# Reading a nanobody interface with holo-[acyl-carrier-protein] synthase

An arginine projects from a helix of holo-[acyl-carrier-protein] synthase from Zavarzinella, and the starting nanobody surrounds it with acidic side chains. This target site also takes in neighbouring strands and the tail of the chain. All structures and binding effects described here come from computation, not from experiment.

Target sequence: MDAVGLGTEIVECARVRAMIDEHAERFLTRVYTPDEVRYCQTRKNSTEHFAAIWAAKEAVFKALRVAGRGGAPWAQIEVEYRDDAPRVKVRGTIRQRMVEAGVGSILLTTAFSRHYATATAVALRAGAG

Starting nanobody: QVQLVESGGGVVQTGDSLMLSCTVSGHTFGIVRLGWFRQTPRKQREFVAAIVLEDDDMIYGNSVKGRFTVSRDNAKNMVYLRMNSLKPEDTAVYFCAVVVNDPFFEIDPEAFDYWGQGTQVTVSS

This is the structural model for those sequences.
């Protein structure tokens, strides 16, 4: 098992709440997919879930080294929880970036508390099996 | 079940072009990605190219980008790989493969559900 990238991120929940309060739909549609918004808004701790998903997207960008290529296409990374485990769907330019970096798959985990959300992403080498 | 049959392989010279075809048949409902891999003796299968059906996104391996083109013809249930500017290192058995029902993008061979039997491409100096 070969990791070729690793990323971690911490996001303040208060920062996310401020962005939502100040920018509302414009912030949400810029960073999140419709399914992510629906997931977060149906949960008791919606801000913390938004923060965890944002941290996850940053962690994935770091693991893929995407940030140095002209901005973060946030919505091209979609976090989906299956059995309370996060998985990442990638679209658009992120798919080609995975291939360019020799990444076959991405592992993801998230966590949050009242004040902070964190995520870690591991980019695994393609063909490492 | 899905069945895949490759054709179009052969022996060509460095610099030549070749087009591979893959006929896709059987229960094709739920196919979400179609791809090409290649394998040389004593090496793992290498990702060559794929089409993601959700958005018709076409993804290429580093060693073939700019030289190879993947495409499909839905009316004929065919997938194609056009290979231009062929090099000796492109010599391999080429396989087409599909992913069914799994929306998560992965390029590892283990992520593909159905495979063809392969067609040999040999590029001479």
């Amino acid at each position: 098992m070969d990791a070729v990238g690793l990323g971690t991120e911490i996001v303040e929940c208060a920062r996310v709440r401020a962005m939502i309060d100040e920018h509302a739909e414009r912030f949400l549609t810029r960073v999140y997919t419709p399914d992510e918004v629906r997931y977060c808004q149906t949960r008791k701790n919606s801000t913390e879930h938004f923060a965890a998903i944002w941290a996850a997207k940053e962690a994935v960008f770091k693991a893929l080294r995407v940030a140095g290529r002209g901005g973060a296409p946030w919505a091209q990374i979609e976090v989906e929880y299956r059995d309370d485990a996060p998985r990442v769907k990638v679209r658009g330019t992120i798919r080609q970036r995975m291939v360019e970096a020799g990444v076959g798959s991405i592992l993801l985990t998230t966590a949050f508390s009242r004040h902070y959300a964190t995520a870690t992403a591991v980019a695994l080498r393609a063909g490492a099996g | 079940q899905v069945q895949l049959v490759e054709s179009g392989g052969g022996v060509v010279q460095t610099g030549d072009s070749l087009m591979l075809s893959c006929t896709v048949s059987g229960h094709t409902f739920g196919i979400v990605r179609l791809g090409w891999f290649r394998q040389t003796p004593r090496k793992q299968r290498e990702f060559v190219a794929a089409i993601v059906l959700e958005d018709d996104d076409m993804i290429y391996g580093n060693s073939v980008k700019g030289r190879f083109t993947v495409s499909r013809d839905n009316a004929k249930n065919m997938v194609y790989l056009r290979m231009n500017s062929l090099k000796p290192e492109d010599t391999a058995v080429y396989f087409c493969a599909v992913v069914v029902n799994d929306p998560f993008f992965e390029i590892d061979p283990e992520a593909f559900d159905y495979w063809g039997q392969g067609t040999q491409v040999t590029v001479s100096s």

Residues are numbered sequentially along each chain, not by an antibody scheme. The arginine is target R95, and its partners are E54, D55 and D57 in the binder's CDR2. Binder CDR3 runs from the target's strands, past the helix, to the tail. Each candidate is made from and compared with the baseline, the best design so far.

## F105S

With F105S in CDR3, the candidate ranks far lower and is discarded. The binder's phenylalanine rests against target V90, M98 and R95, whereas the serine version has no reliable modelled pose. A small polar side chain probably cannot cover this largely nonpolar patch as the ring does.

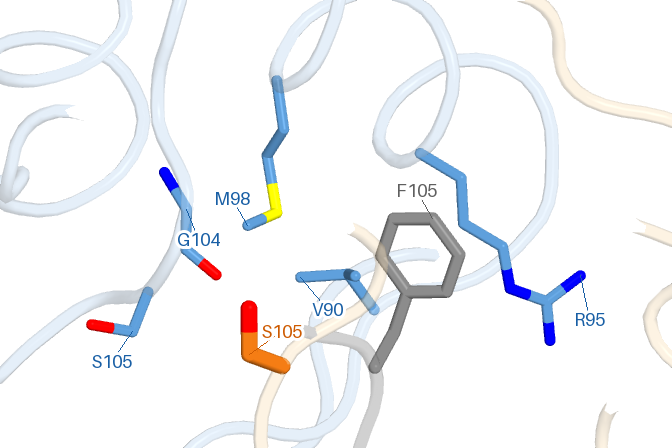
F105S, laid onto the earlier pose beside target V90, R95 and M98, with the old side chain gray, the new one orange and target residues blue. Here and below, any dashes link polar atoms that lie close in one sampled model; the text follows the consensus of the predictions, so the two can differ.

## P103A

The CDR3 substitution P103A leaves the ranking essentially unchanged. Proline lies against target K89, which alanine only grazes, and binder F104 also loses contact with target R82. Neither contact appears decisive here, and the baseline keeps its proline.

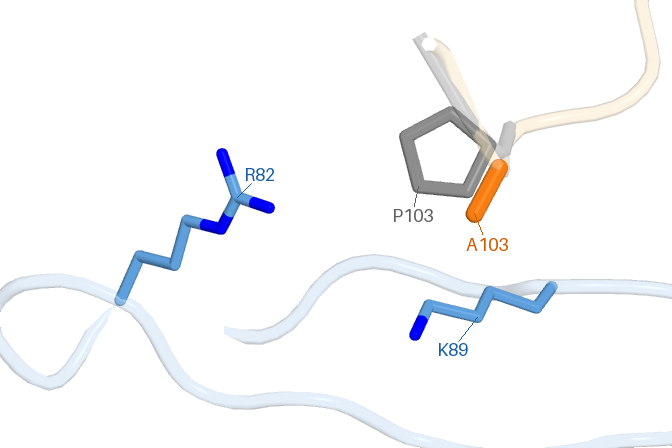
P103A with target R82 and K89.

## E106N

E106N, also in CDR3, is predicted to bind more tightly and becomes the baseline. The glutamate forms a salt bridge with target R87 and leans on target S105, while asparagine merely brushes target G104 and S105. The contacts do not explain the gain, but they show that a modelled salt bridge can be dispensable.

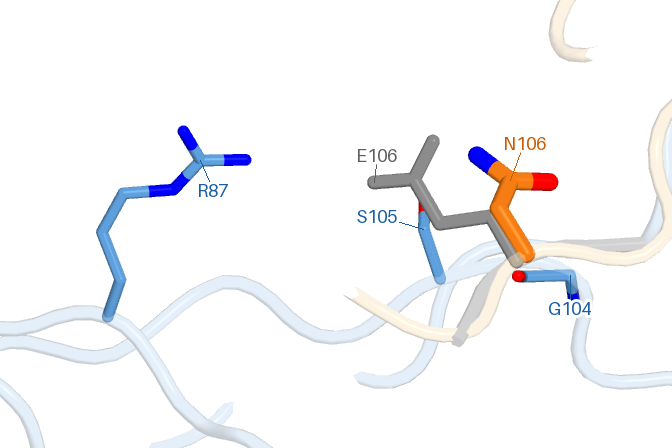
E106N with target R87, G104 and S105.

## E54R

Reversing a CDR2 charge with E54R makes the modelled interaction weaker, so the glutamate stays. Binder E54 pairs with target R91 and R95, but its replacement finds no lasting partner, and binder F104 slips off target R82. The likely cost is trading attraction for a positive charge near other positive charges.

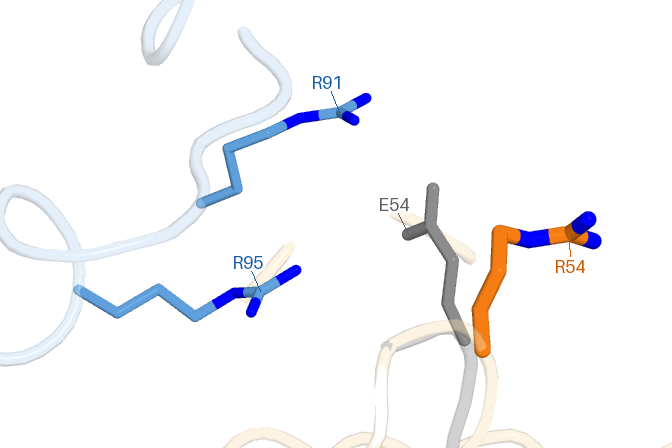
E54R with target R91 and R95.

## D108Y

The candidate carrying D108Y in CDR3 ranks about level with the baseline and is not kept. Aspartate touches target A126 and hydrogen-bonds to the backbone of G127. Tyrosine spreads over target G104, R125, A126 and G127 and bonds to the R125 backbone instead, while binder F104 loses target R82. A broader footprint does not by itself improve a prediction.

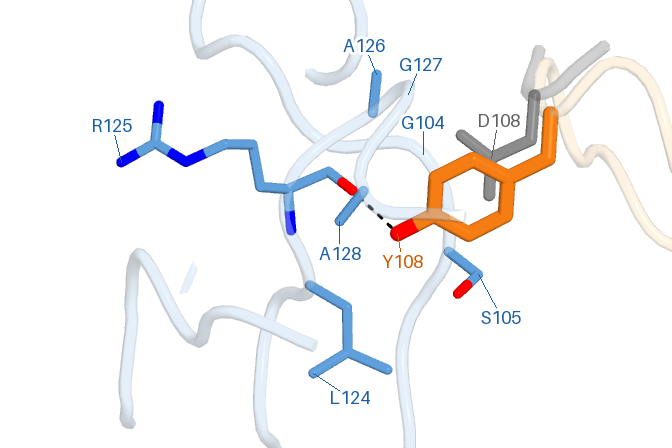
D108Y with target G104 and the stretch from L124 to A128.

## D55N and I59Y

Together, the CDR2 substitutions D55N and I59Y rank far lower, and both are dropped. In the baseline, D55 forms a salt bridge with target R95, and I59 sits on target R95, Q96 and V99. The candidate cannot be placed with confidence. Lost charge, added bulk or both could be responsible, and this pair cannot separate them.

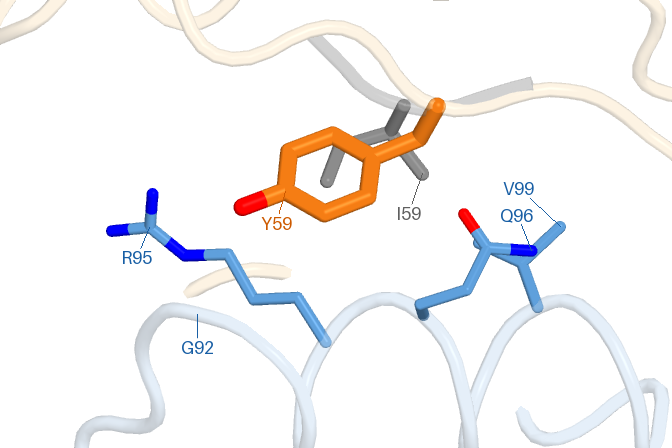
I59Y with target G92, R95, Q96 and V99.

## D108E

Lengthening a CDR3 acid with D108E gives a candidate predicted to bind more weakly, so aspartate remains. Glutamate keeps the contact with target A126 and the bond to the G127 backbone, and it also reaches target G104. Binder F104 loses target R82, but that also happens in candidates that hold their rank. The contacts offer no clear reason for the decline.

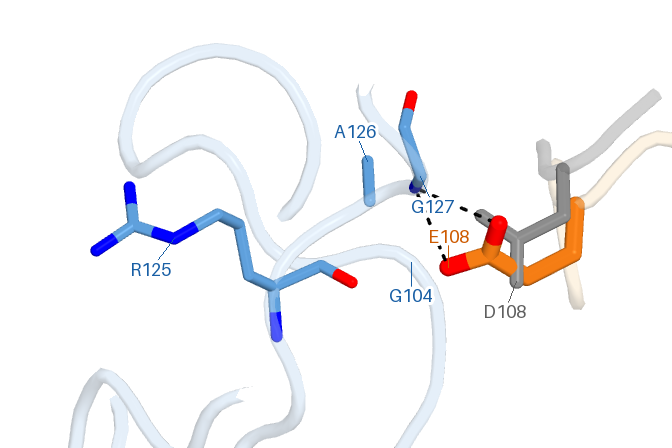
D108E with target G104, R125, A126 and G127.

## F105Y

F105Y adds only a hydroxyl, yet the candidate ranks far lower and is set aside. The baseline's phenylalanine nestles among target V90, R95, M98 and V99, and no dependable pose emerges with tyrosine. Taken with the serine result, this suggests a snug site that needs a nonpolar ring and has no room or partner for a hydroxyl.

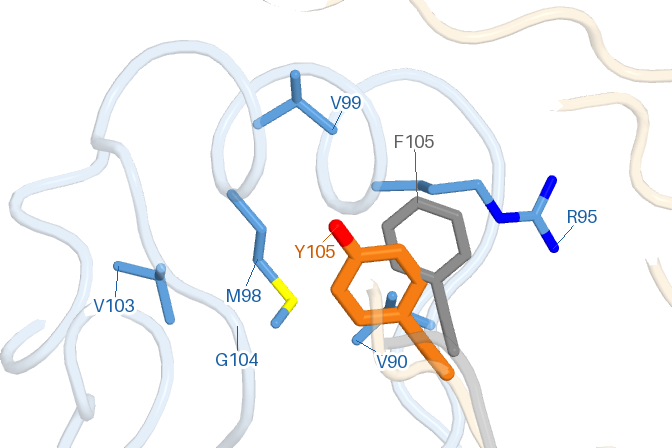
F105Y with target V90, R95, M98, V99, V103 and G104.

## I59E

After I59E in CDR2, the modelled interaction is much weaker, and isoleucine is retained. Its branched hydrocarbon covers target R95, Q96 and V99, whereas the glutamate candidate's position is uncertain. An acid near R95 might look attractive, but this position seems to need nonpolar packing. Burying a carboxylate against valine would mean shedding water with little in return.

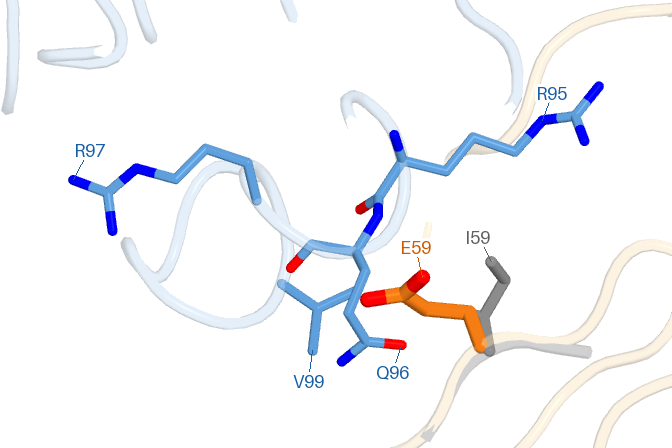
I59E, laid onto the earlier pose, with target R95, Q96, R97 and V99.

## D108N

Removing the charge with D108N makes no appreciable difference to the ranking, and the baseline stands. Asparagine preserves the hydrogen bond to the target G127 backbone and touches target G104 in place of A126. As with tyrosine, the result implies that binder position 108 does not need a negative charge.

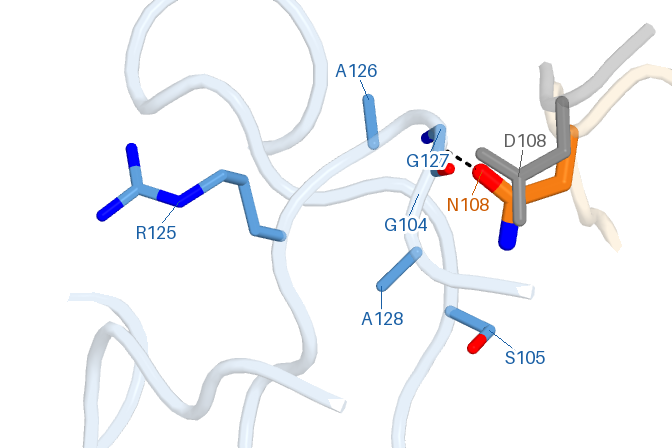
D108N with target G104, S105 and the stretch from R125 to A128.

## I107V and P109L

The CDR3 pair I107V and P109L ranks lower and is not carried forward. Valine keeps isoleucine's contact with target V99 but loses A126. Leucine lies along target A128 and G129, where proline only skims G127. Elsewhere, binder D108 gains target G104, binder K65 loses target Q96, and binder F104 loses target R82. Shortening residue 107 may cost useful packing, but neither substitution is tested alone.

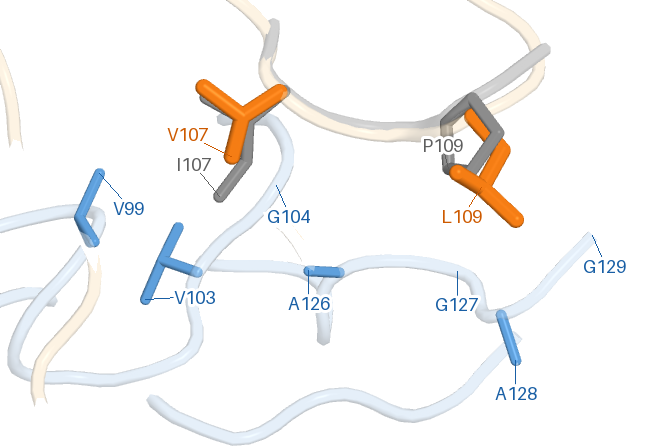
I107V and P109L with target V99, V103, G104 and the stretch from A126 to G129.

## D55Q

On its own, D55Q in CDR2 is predicted to bind far more weakly, so D55 stays. The aspartate pairs with target R95, and the longer, neutral glutamine yields no trustworthy pose. Both candidates that put an amide here fall steeply, which is consistent with a need for the charge, although glutamine also changes the reach.

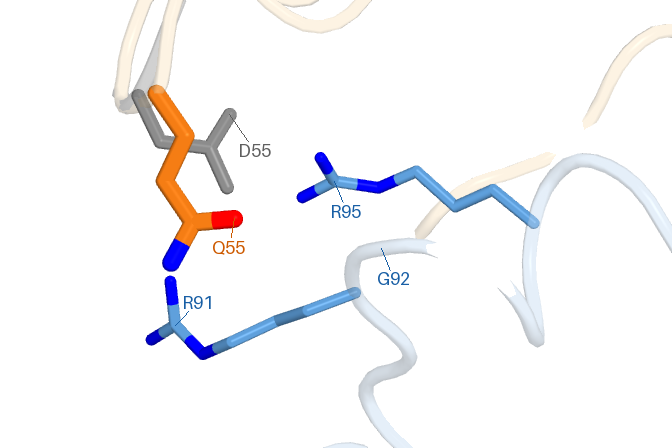
D55Q with target R91, G92 and R95.

## F104L and E110D

Combining F104L and E110D in CDR3 leaves the modelled interaction about as strong as before, and neither is adopted. Phenylalanine spans target R82, R87, V88 and K89, while leucine holds only R87 and K89. Binder P103 also loses target K89. Neither acid at binder position 110 has a persistent target contact, so the result suggests that a smaller hydrophobic residue is tolerated at 104.

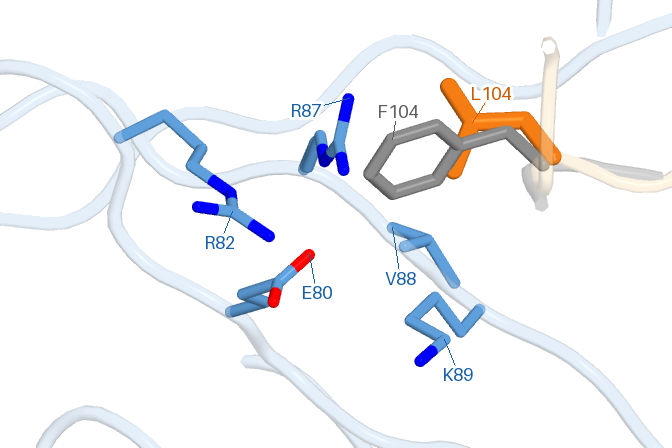
F104L with target E80, R82, R87, V88 and K89.

## F104Y

With F104Y, the modelled interaction gets stronger, and this candidate takes over as the baseline. The ring still lies on target R87, V88 and K89, and tyrosine now hydrogen-bonds to target E80 and R82. Those bonds probably account for the gain. The same added hydroxyl fares very differently at binder position 105, plausibly because only here does it find polar partners.

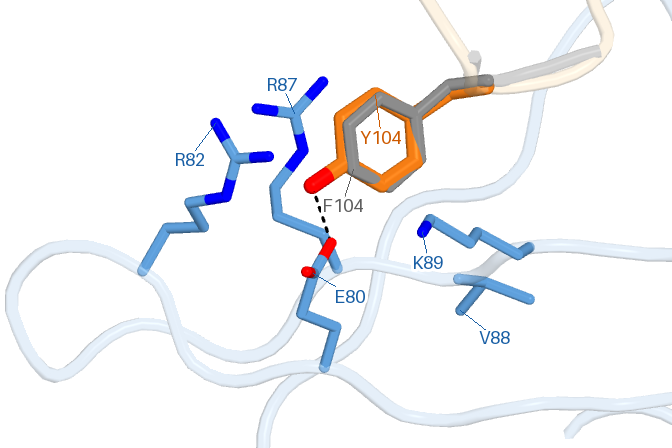
F104Y with target E80, R82, R87, V88 and K89.

## Y104Q

Y104Q sends the candidate lower in the ranking, and tyrosine is kept. Glutamine bonds to the backbone of target V88 but gives up the bonds to E80 and R82 and the packing across the strand. Polarity alone seems insufficient. Phenylalanine, leucine and tyrosine all provide a nonpolar surface to lay against the long side chains of target R87 and K89.

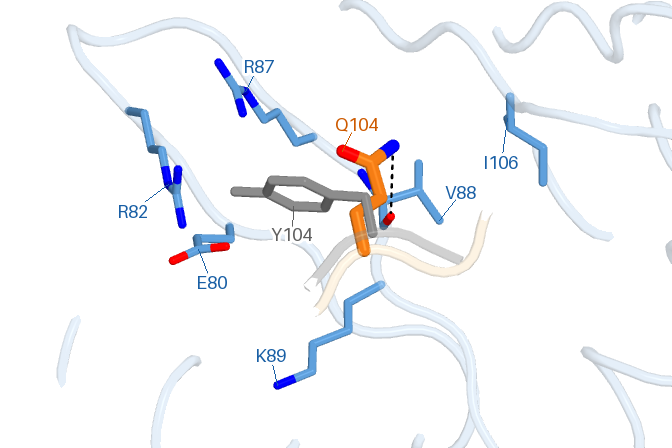
Y104Q with target E80, R82, R87, V88, K89 and I106.

## D108S and P109T

The candidate with D108S and P109T in CDR3 is predicted to bind more tightly and becomes the baseline. Serine keeps the hydrogen bond to the target G127 backbone and rests on A126 and G127. Threonine, replacing a proline that hardly reaches the tail, makes a backbone-to-backbone bond with target G127, lies against A128 and G129, and bonds to the G129 backbone. Binder N106 also settles onto target G104.

Unlike proline, threonine has a backbone NH to donate as well as a hydroxyl, which may help it pair with the tail. The gain nevertheless belongs to the two substitutions together, since neither is isolated.

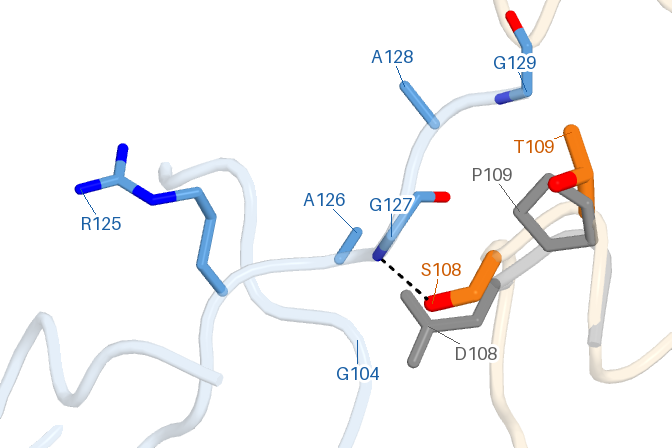
D108S and P109T with target G104 and the stretch from R125 to G129.

## The final design

The best design carries F104Y, E106N, D108S and P109T. It ranks far higher than the starting nanobody, and its interface is predicted with confidence.

Final nanobody: QVQLVESGGGVVQTGDSLMLSCTVSGHTFGIVRLGWFRQTPRKQREFVAAIVLEDDDMIYGNSVKGRFTVSRDNAKNMVYLRMNSLKPEDTAVYFCAVVVNDPYFNISTEAFDYWGQGTQVTVSS

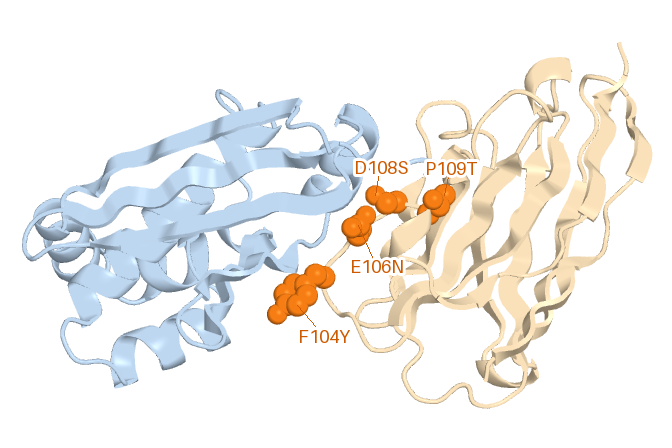
The whole final complex, with the target pale blue, the binder pale orange and the side chains that differ from the start as orange spheres.

## What this target wants from a binder

Around target R91 and R95, the predictions favor acids in CDR2. Keep binder E54 and D55, avoiding a positive charge at 54 or an amide at 55. Binder D57 also pairs with R95, though it is never varied.

On the helix face around target M98 and V99, the predictions favor closely fitting nonpolar side chains: phenylalanine at binder position 105 and isoleucine at 59. Avoid serine or tyrosine at 105 and glutamate at 59. Isoleucine is also the safer choice at 107, although that evidence comes from a paired substitution.

Along the strands, the preferred residue at binder position 104 is tyrosine, which combines packing on target R87, V88 and K89 with hydrogen bonds to E80 and R82. Glutamine is a poorer match. At binder position 106, asparagine ranks above glutamate despite giving up a salt bridge.

At the target's tail, the predictions favor serine and threonine together at binder positions 108 and 109, where they bond to the backbone of G127 and G129. Position 108 tolerates several side chains, but glutamate is best avoided. Throughout the site, matching the local chemistry appears to matter more than simply adding contact.